Biochemist: A phenylalanine sits right beside another in a loop of our target, a DUF4166 domain-containing protein from Ignavibacteriota. How does a binder take hold of it? Here are the sequences.

Target: MKTISDYIGETLRFFQPSVFKRFHELKANDVLIGSIQQKGFFGMLWSVTLQNKNWEIYKPSCWRTILEVREAGYEMPIASFKRDGLRSKGTLSLPKGESLKIVPHLFKGFCEITNEQGDSYMRIKLNKISWGDKAEITIEKRAEVIDKYPWIIMLAYIIILEQKQRAHSS

Starting minibinder, 66 residues: SEEDAKLLEAVLVDLEHLRRFREFREDVRQMLAMSPDELLELFRRFRASGGRTPGDFIEFYRKAQQ

This is the structural model for those sequences.
Amino acid sequence: MKTISDYIGETLRFFQPSVFKRFHELKANDVLIGSIQQKGFFGMLWSVTLQNKNWEIYKPSCWRTILEVREAGYEMPIASFKRDGLRSKGTLSLPKGESLKIVPHLFKGFCEITNEQGDSYMRIKLNKISWGDKAEITIEKRAEVIDKYPWIIMLAYIIILEQKQRAHSS
Amino acid sequence: SEEDAKLLEAVLVDLEHLRRFREFREDVRQMLAMSPDELLELFRRFRASGGRTPGDFIEFYRKAQQ
Repeated sequence: MKTISDYIGETLRFFQPSVFKRFHELKANDVLIGSIQQKGFFGMLWSVTLQNKNWEIYKPSCWRTILEVREAGYEMPIASFKRDGLRSKGTLSLPKGESLKIVPHLFKGFCEITNEQGDSYMRIKLNKISWGDKAEITIEKRAEVIDKYPWIIMLAYIIILEQKQRAHSS
Repeated sequence: SEEDAKLLEAVLVDLEHLRRFREFREDVRQMLAMSPDELLELFRRFRASGGRTPGDFIEFYRKAQQ
């Protein structure tokens, strides 16, 4: 089974097969490797499948500045994302004091995942107006952290999608 | 109806999620004990009143119990 770092130089893409469903697929060279299903009327929960492993990404309260991640079937979070003030940019807190930055560039149409020094591990670039091909992912360098926590790609995608939706609603 | 069943399922997913928080746990437990028709009616009244957030839904339920 490939690690996320092994996709350097390969094409990864998010698809939304139906614009009326809150379901998204992640494909590597047209091979389905993961999916995201948003659930509930309020949309506070995303079921994430990637390479036969399952997580939940969720809002732990009514505040929209925090997301948490847990393994499917467990209640305790393994990671948390908090926005830096009122910006869309934020910090992902991982076990043992490890952290990453998730940096949406909404007007440029992409999101970066970086370390605290700004070194980019991956980019998720939104396609403009399209019916199904939502995003292209570029893995920019090998990193143990993105291999150990492969769901980071799903979290970043969720964040930039929510940012796009909020910008259009205001 | 099929639309009612889909709406109920979505509301139940939200309630199950909200049950994980101590501040809502007892309210959610009571709401999950309601019949499907009663829960849907409560939710529709909440939406008709302009309610939009999960916290407001719990508060709407709390007010209805008074």

Structural biologist: The pair is Phe41 and Phe42. The binder's first helix lies along their loop, and its third and fourth helices also reach it. Every structure and binding outcome here is computed, not measured. Each round is compared with the working design, the best so far.

Biochemist: Do the binder mutations R52L and F57I improve recognition of the target?

Structural biologist: No, predicted recognition worsens sharply. Phe57, in the fourth helix, rests against target Phe42, which the binder's loop residue Arg52 only grazes. The variant cannot be placed reliably. Losing ring-to-ring packing may matter, but the mutations aren't separated, and neither is kept.

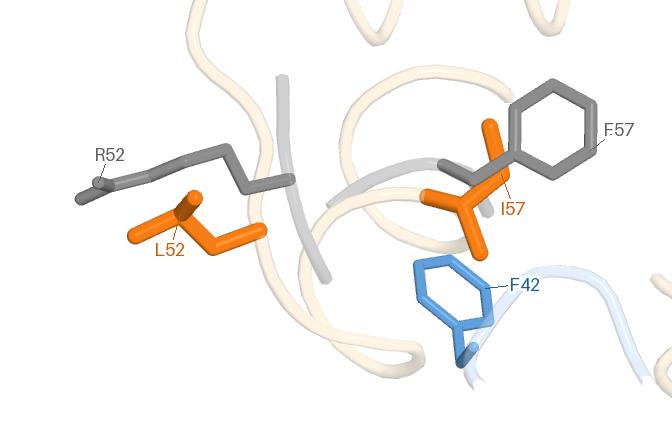
F57I and R52L near target Phe42, with old side chains gray, new ones orange and target residues blue. In every panel, a dashed line is a polar contact in that particular model; a bond that most other predictions lack is treated as absent in the text.

Biochemist: What is the net effect of R47E with P54I?

Structural biologist: A large predicted loss. In the third helix, Glu47 meets target Phe41 as arginine did, though a carboxylate is a poor partner for an aromatic face. In the fourth, Pro54 nestles against target Phe42, Met44 and Cys62, and isoleucine loses Cys62. Both mutations are dropped.

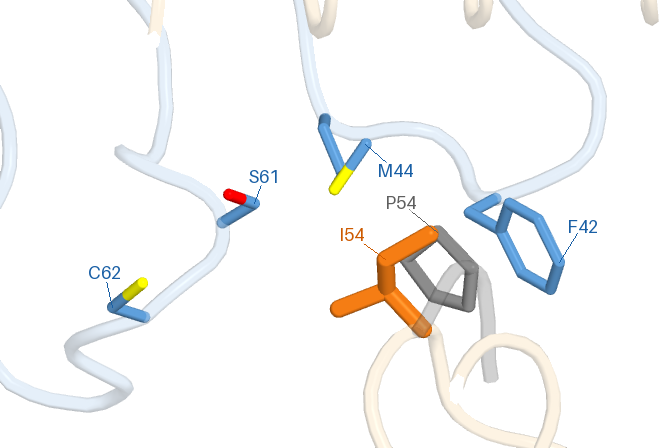
P54I with target Phe42, Met44, Ser61 and Cys62.

Biochemist: Up, down or flat for D14N with R47Y?

Structural biologist: Far down in the prediction, with no trustworthy pose. Asp14, in the first helix, hydrogen-bonds to the backbone of target Phe41 and Phe42. Neutral asparagine may hold those backbone NH groups less well, or tyrosine may crowd target Phe41. The starting design stays.

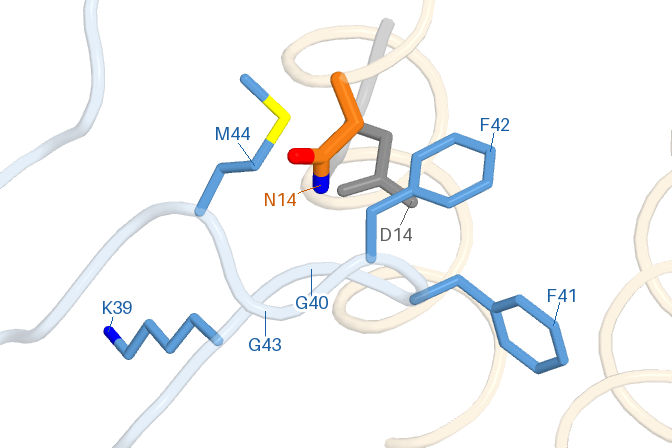
D14N beside target residues Lys39 through Met44.

Biochemist: Is the variant with A10E and R19P predicted to bind more strongly?

Structural biologist: No, much more weakly, and its placement is uncertain. Ala10 lies against target Gly40 and Phe41, with a backbone hydrogen bond to the latter. Arg19 has no lasting contact, but proline could distort the first helix, which carries both positions. Neither is retained.

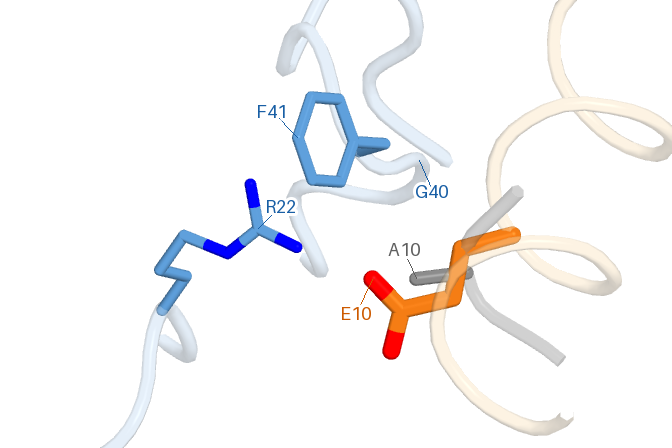
A10E with target Arg22, Gly40 and Phe41.

Biochemist: Any binding penalty from A10L and P54E?

Structural biologist: Yes, a predicted penalty. Leu10 keeps alanine's packing but not its backbone bond. Glu54 loses target Cys62 and puts a charge beside nonpolar Phe42 and Met44, which is probably unfavorable. Binder Arg20 gains a hydrogen bond to the backbone of target Glu75, but the variant is set aside.

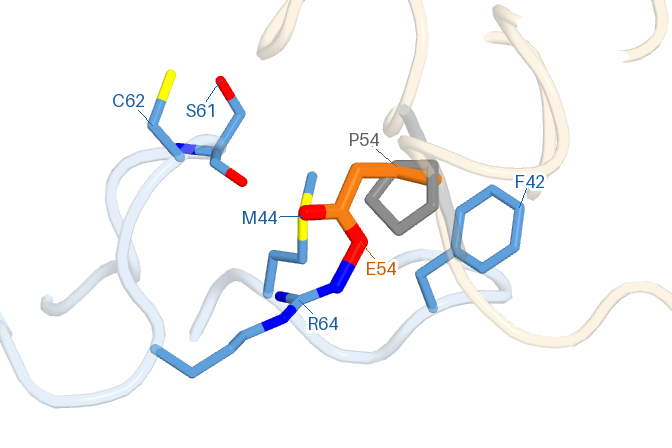
P54E with target Phe42, Met44 and Cys62.

Biochemist: Is binding lower or higher after A10Q and R47M?

Structural biologist: Higher, as predicted, and this becomes the working design. Gln10 still touches target Gly40 and Phe41, without alanine's backbone bond, and Met47 takes over arginine's contact with Phe41. A flexible, uncharged chain plausibly suits that ring, but the contacts don't show which mutation helps.

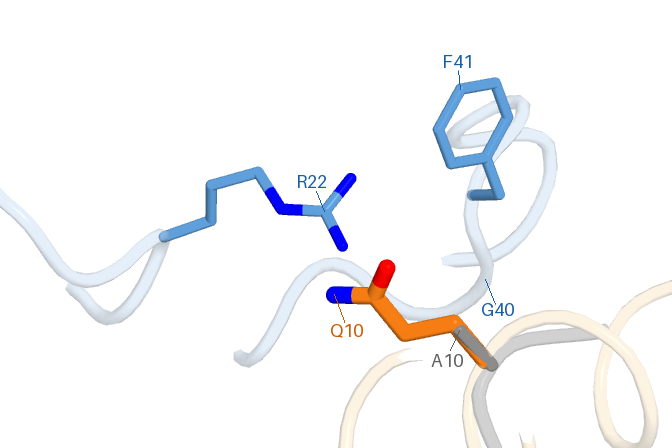
A10Q with target Arg22, Gly40 and Phe41.

Biochemist: Do F24L and F43N improve recognition?

Structural biologist: No, modelled recognition is far worse, so both go. Phe43, in the third helix, covers both target phenylalanines, while small, polar asparagine merely brushes Phe41. In the binder's loop, position 24 shifts from target Cys62 to Trp63, and Phe21 loses target Ser61 and Cys62. Gln10 gains hydrogen bonds to target Arg22, Gly40 and Phe41, apparently too little compensation.

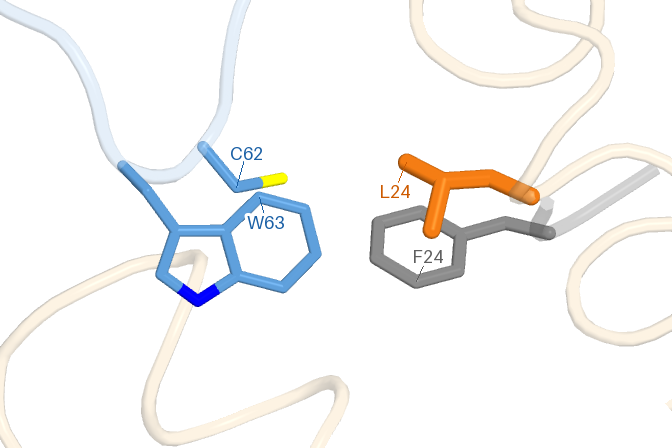
F24L with target Cys62 and Trp63.

Biochemist: What is the net effect of L18F with F57H?

Structural biologist: A net loss in computed binding. Leu18, in the first helix, touches target Met44. Phenylalanine reaches target Phe42 too, but binder His17 loses Met44, perhaps through crowding. His57 still meets target Phe42, though with a more polar ring. The working design is unchanged.

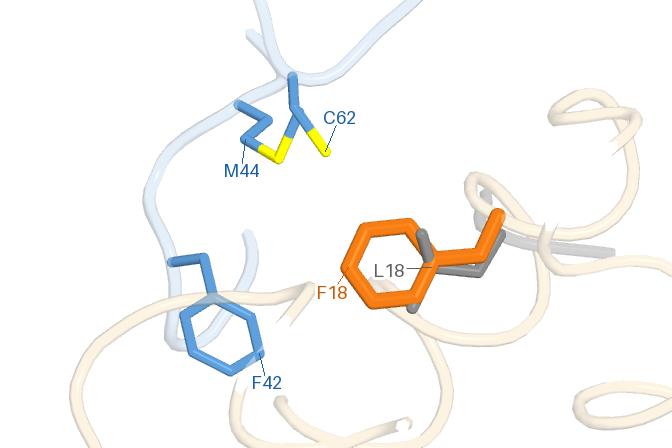
L18F with target Phe42, Met44 and Cys62.

Biochemist: Up, down or flat for Q10N with L18Y?

Structural biologist: Steeply down in the prediction, and no dependable pose emerges. Asparagine shortens the side chain beside target Gly40 and Phe41, while tyrosine brings bulk and a hydroxyl to where leucine met target Met44. Either could be responsible, and neither is kept.

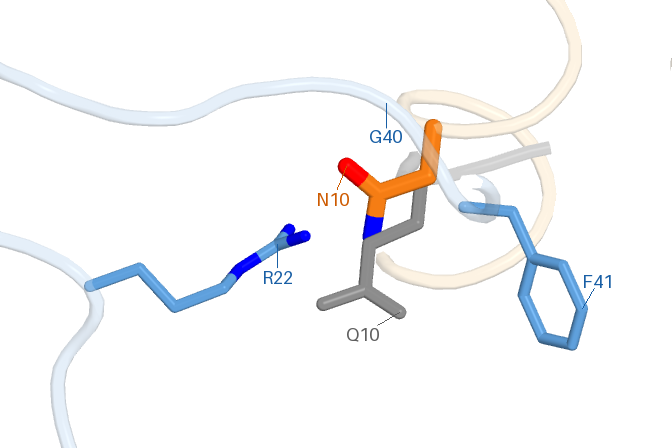
Q10N with target Arg22, Gly40 and Phe41.

Biochemist: Is the variant with D14V and F21W predicted to bind more strongly?

Structural biologist: No, far more weakly, with no clear docking position. Valine's side chain cannot make Asp14's hydrogen bonds to the target backbone. Tryptophan might also be too large where Phe21 lies along target Pro60, Ser61 and Cys62. Both are discarded.

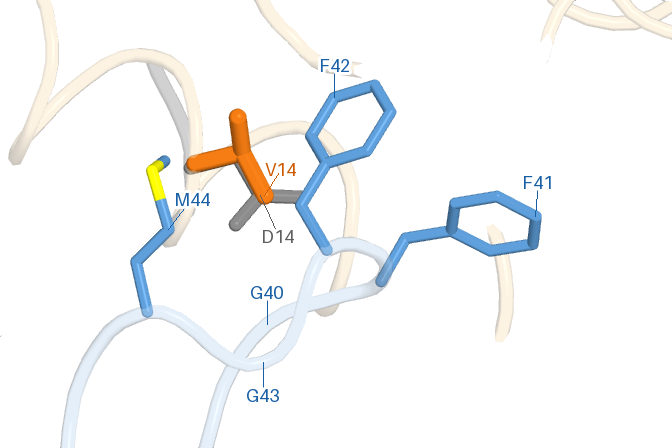
D14V laid onto the earlier design's pose, beside target Gly40 through Met44.

Biochemist: Any penalty from L7V and T53I?

Structural biologist: Yes, a heavy predicted one, and the pose is unresolved. Leu7, early in the first helix, leans on target Phe41, and valine may fall short. Thr53 only skims target Phe42, but sits just before the fourth helix, whose start its hydroxyl could stabilize. Both original residues stay.

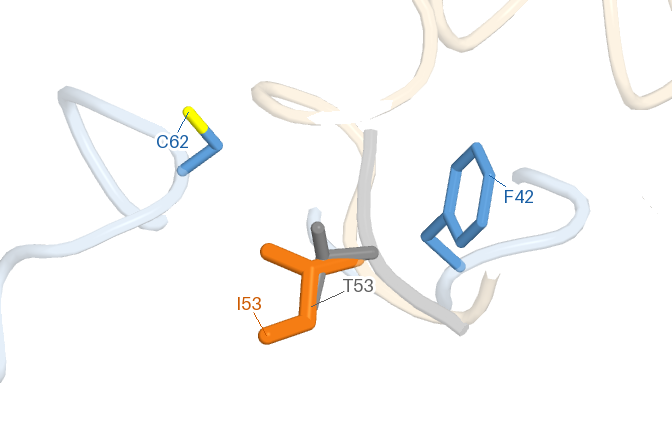
T53I with target Phe42 and Cys62.

Biochemist: Is binding lower or higher after L18A and F46Q?

Structural biologist: Much lower by prediction, without a credible pose. Leu18 covers target Met44, and Phe46, in the third helix, covers target Phe42. Shrinking one and making the other polar probably strips away nonpolar packing, so we keep neither.

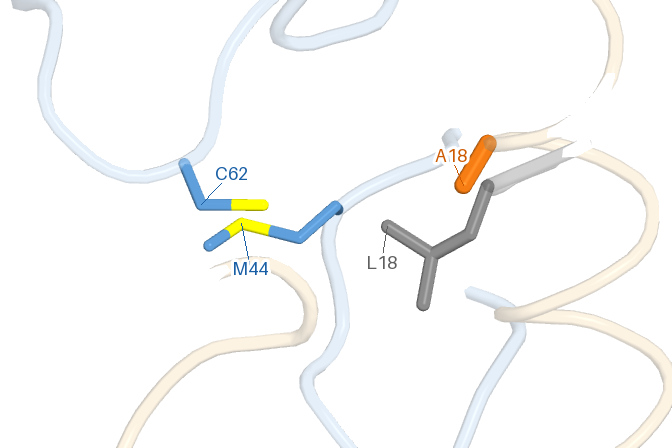
L18A with target Met44 and Cys62.

Biochemist: Does L7A with F24L improve recognition?

Structural biologist: No, predicted recognition falls a long way. Ala7 no longer holds target Phe41, and binder Asp14 also loses its packing on that ring. Leu24 again trades target Cys62 for Trp63, with the same changes at binder Phe21 and Gln10 as before. Their recurrence points to F24L, though the binding loss could come from either mutation. Both are dropped.

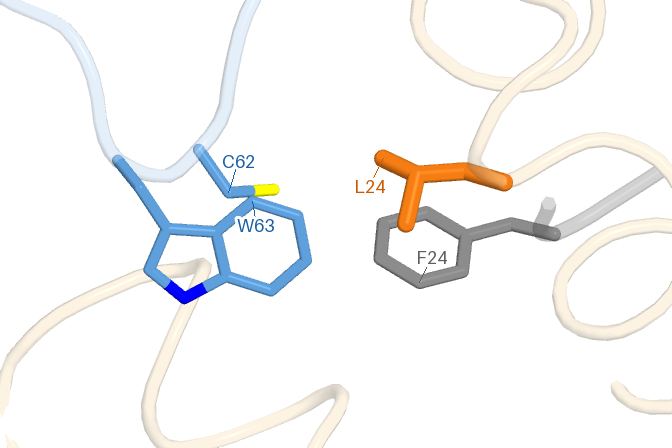
F24L with target Cys62 and Trp63.

Biochemist: What is the net effect of D14V with T53L?

Structural biologist: A large computed loss, with no settled pose, so nothing carries forward. Leucine replaces the threonine at the edge of target Phe42, and valine again removes the carboxylate that grips the target backbone. Every replacement of Asp14 so far fares badly, which suggests an anchor, although each has a companion mutation.

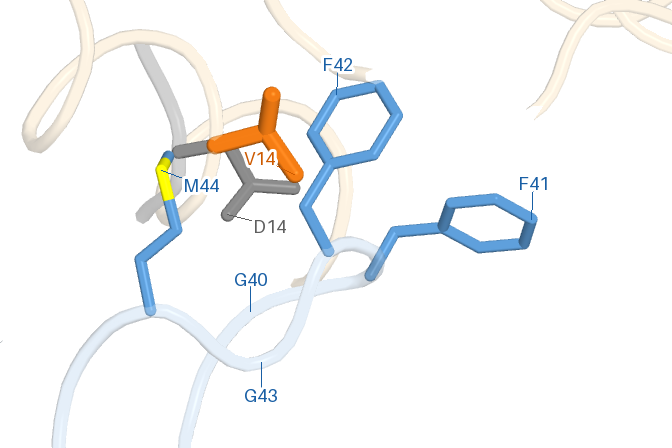
D14V laid onto the earlier design's pose, near target Gly40, Phe41, Phe42 and Met44.

Biochemist: Up, down or flat for L18W with F46L?

Structural biologist: Far down, the prediction says. Trp18 reaches target Phe42 and Cys62 as well as Met44, and Gln10 gains its hydrogen bonds. But Leu46 lets go of target Phe42, while binder Asp14, His17 and Phe21 each lose some packing. The big ring may displace its neighbors. The working design stands.

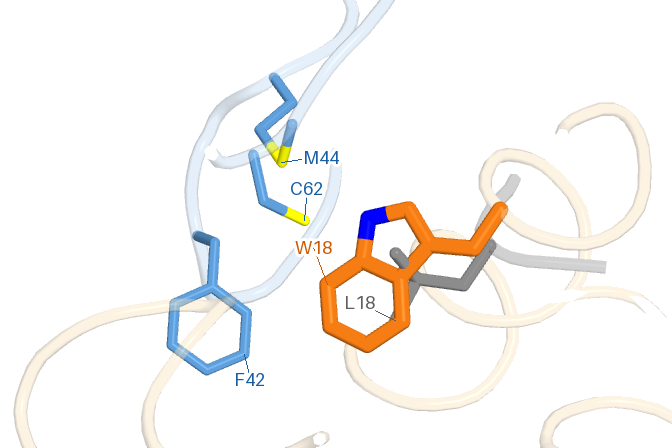
L18W with target Phe42, Met44 and Cys62.

Biochemist: Is the variant with L18M, F21M and R22P predicted to bind more strongly?

Structural biologist: Yes, it appears to, and all three enter the working design. Met18 keeps target Met44, which binder Asp14 now touches too. Met21 retains target Ser61 and Cys62 but gives up Pro60. Binder position 22 has no stable contact either way. Methionines may adapt well to this surface, and proline may stiffen the binder's loop, but none can be credited alone.

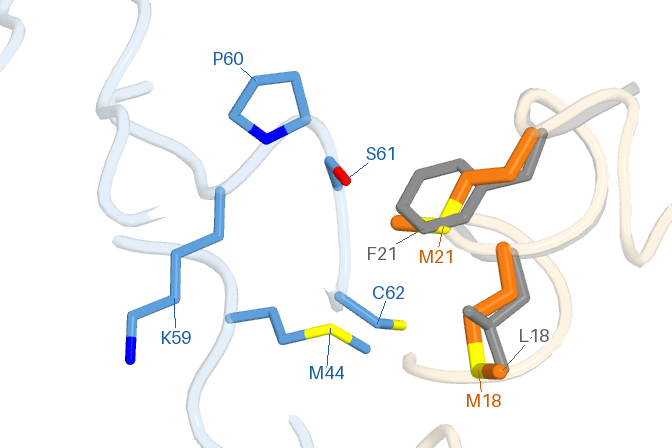
F21M and L18M with target Met44 and Lys59 through Cys62.

Biochemist: Any penalty from F24A and L42F?

Structural biologist: None; it's a predicted bonus, and both are kept. Ala24 gives up the phenylalanine's contacts with target Cys62 and Trp63. Binder Met18 now reaches Cys62, and binder Glu23 hydrogen-bonds to target Ser61 and lies against Trp63, so removing the ring may make room. Binder position 42, in the third helix, has no persistent target contact before or after, so any effect there is probably indirect.

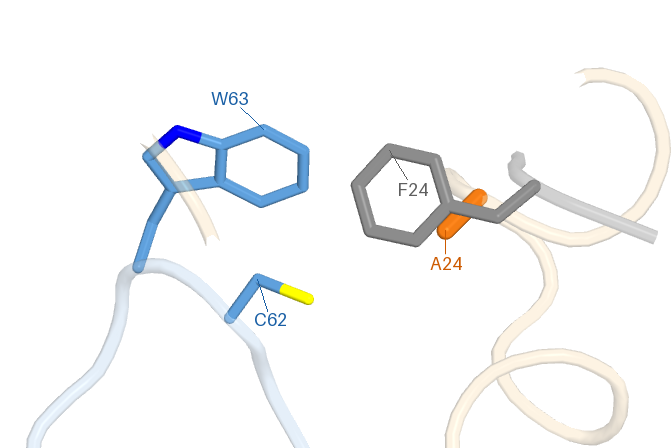
F24A with target Cys62 and Trp63.

Biochemist: Is binding lower or higher after L7D and F43Y?

Structural biologist: Far lower in the model. Asp7 still touches target Phe41, but with a charge in place of leucine's nonpolar surface. Tyr43 keeps target Phe41 and loses Phe42. Binder Val11 and Met18 gain contacts with those rings, yet Met47 loses Phe41, Gln10 loses its backbone bond to it, and His17 loses target Leu45. The added polarity seems to unsettle the patch, and neither mutation stays.

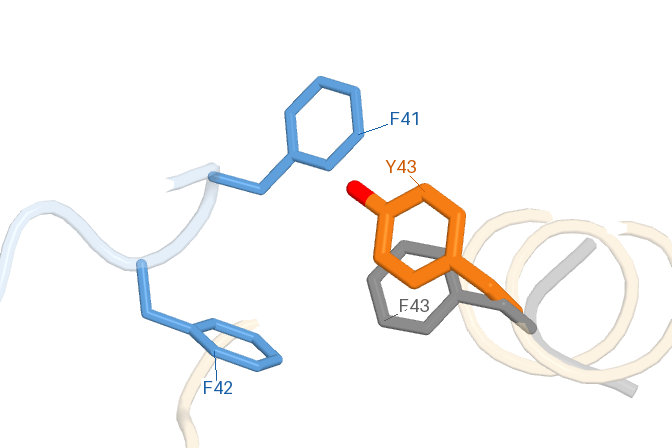
F43Y with target Phe41 and Phe42.

Biochemist: Which design comes out best overall?

Structural biologist: The one from round seventeen, carrying A10Q, L18M, F21M, R22P, F24A, L42F and R47M. It has a confidently modelled interface and is predicted to bind far better than the start.

Final binder: SEEDAKLLEQVLVDLEHMRRMPEAREDVRQMLAMSPDELLEFFRRFMASGGRTPGDFIEFYRKAQQ

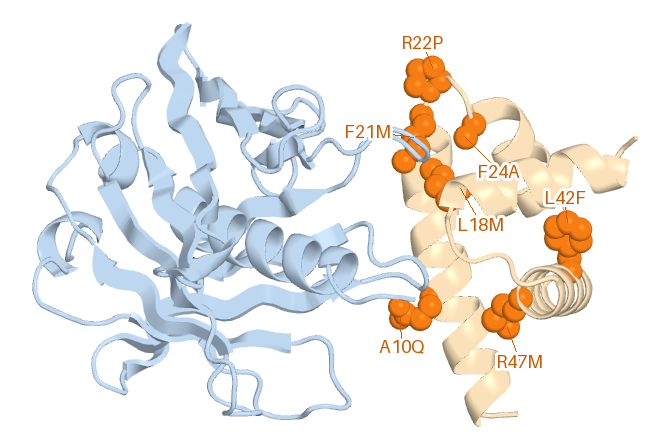
The final complex, with the target pale blue, the binder pale orange and side chains that differ from the start as orange spheres.

Biochemist: So what does this target want from a binder?

Structural biologist: The predictions favor a nonpolar enclosure for its paired rings: binder Leu7, Phe43 and Met47 around target Phe41, and binder Phe43, Phe46, Pro54 and Phe57 around target Phe42. Polar groups belong where they have partners. Binder Asp14 bonds to the backbone of both phenylalanines, Gln10 to target Arg22 and the Gly40 and Phe41 backbone, and His17 to the backbone of target Lys59.

Along target Met44 and Pro60 through Trp63, they favor flexible methionines at binder positions 18 and 21, a small residue at 24, and room for Glu23 to reach target Ser61. Because the mutations come in groups, each individual preference is an inference. The pattern argues against replacing Asp14, putting proline within the first helix, placing a ring or alanine at 18, and shrinking or adding charge to the side chains that enclose the target's two phenylalanines.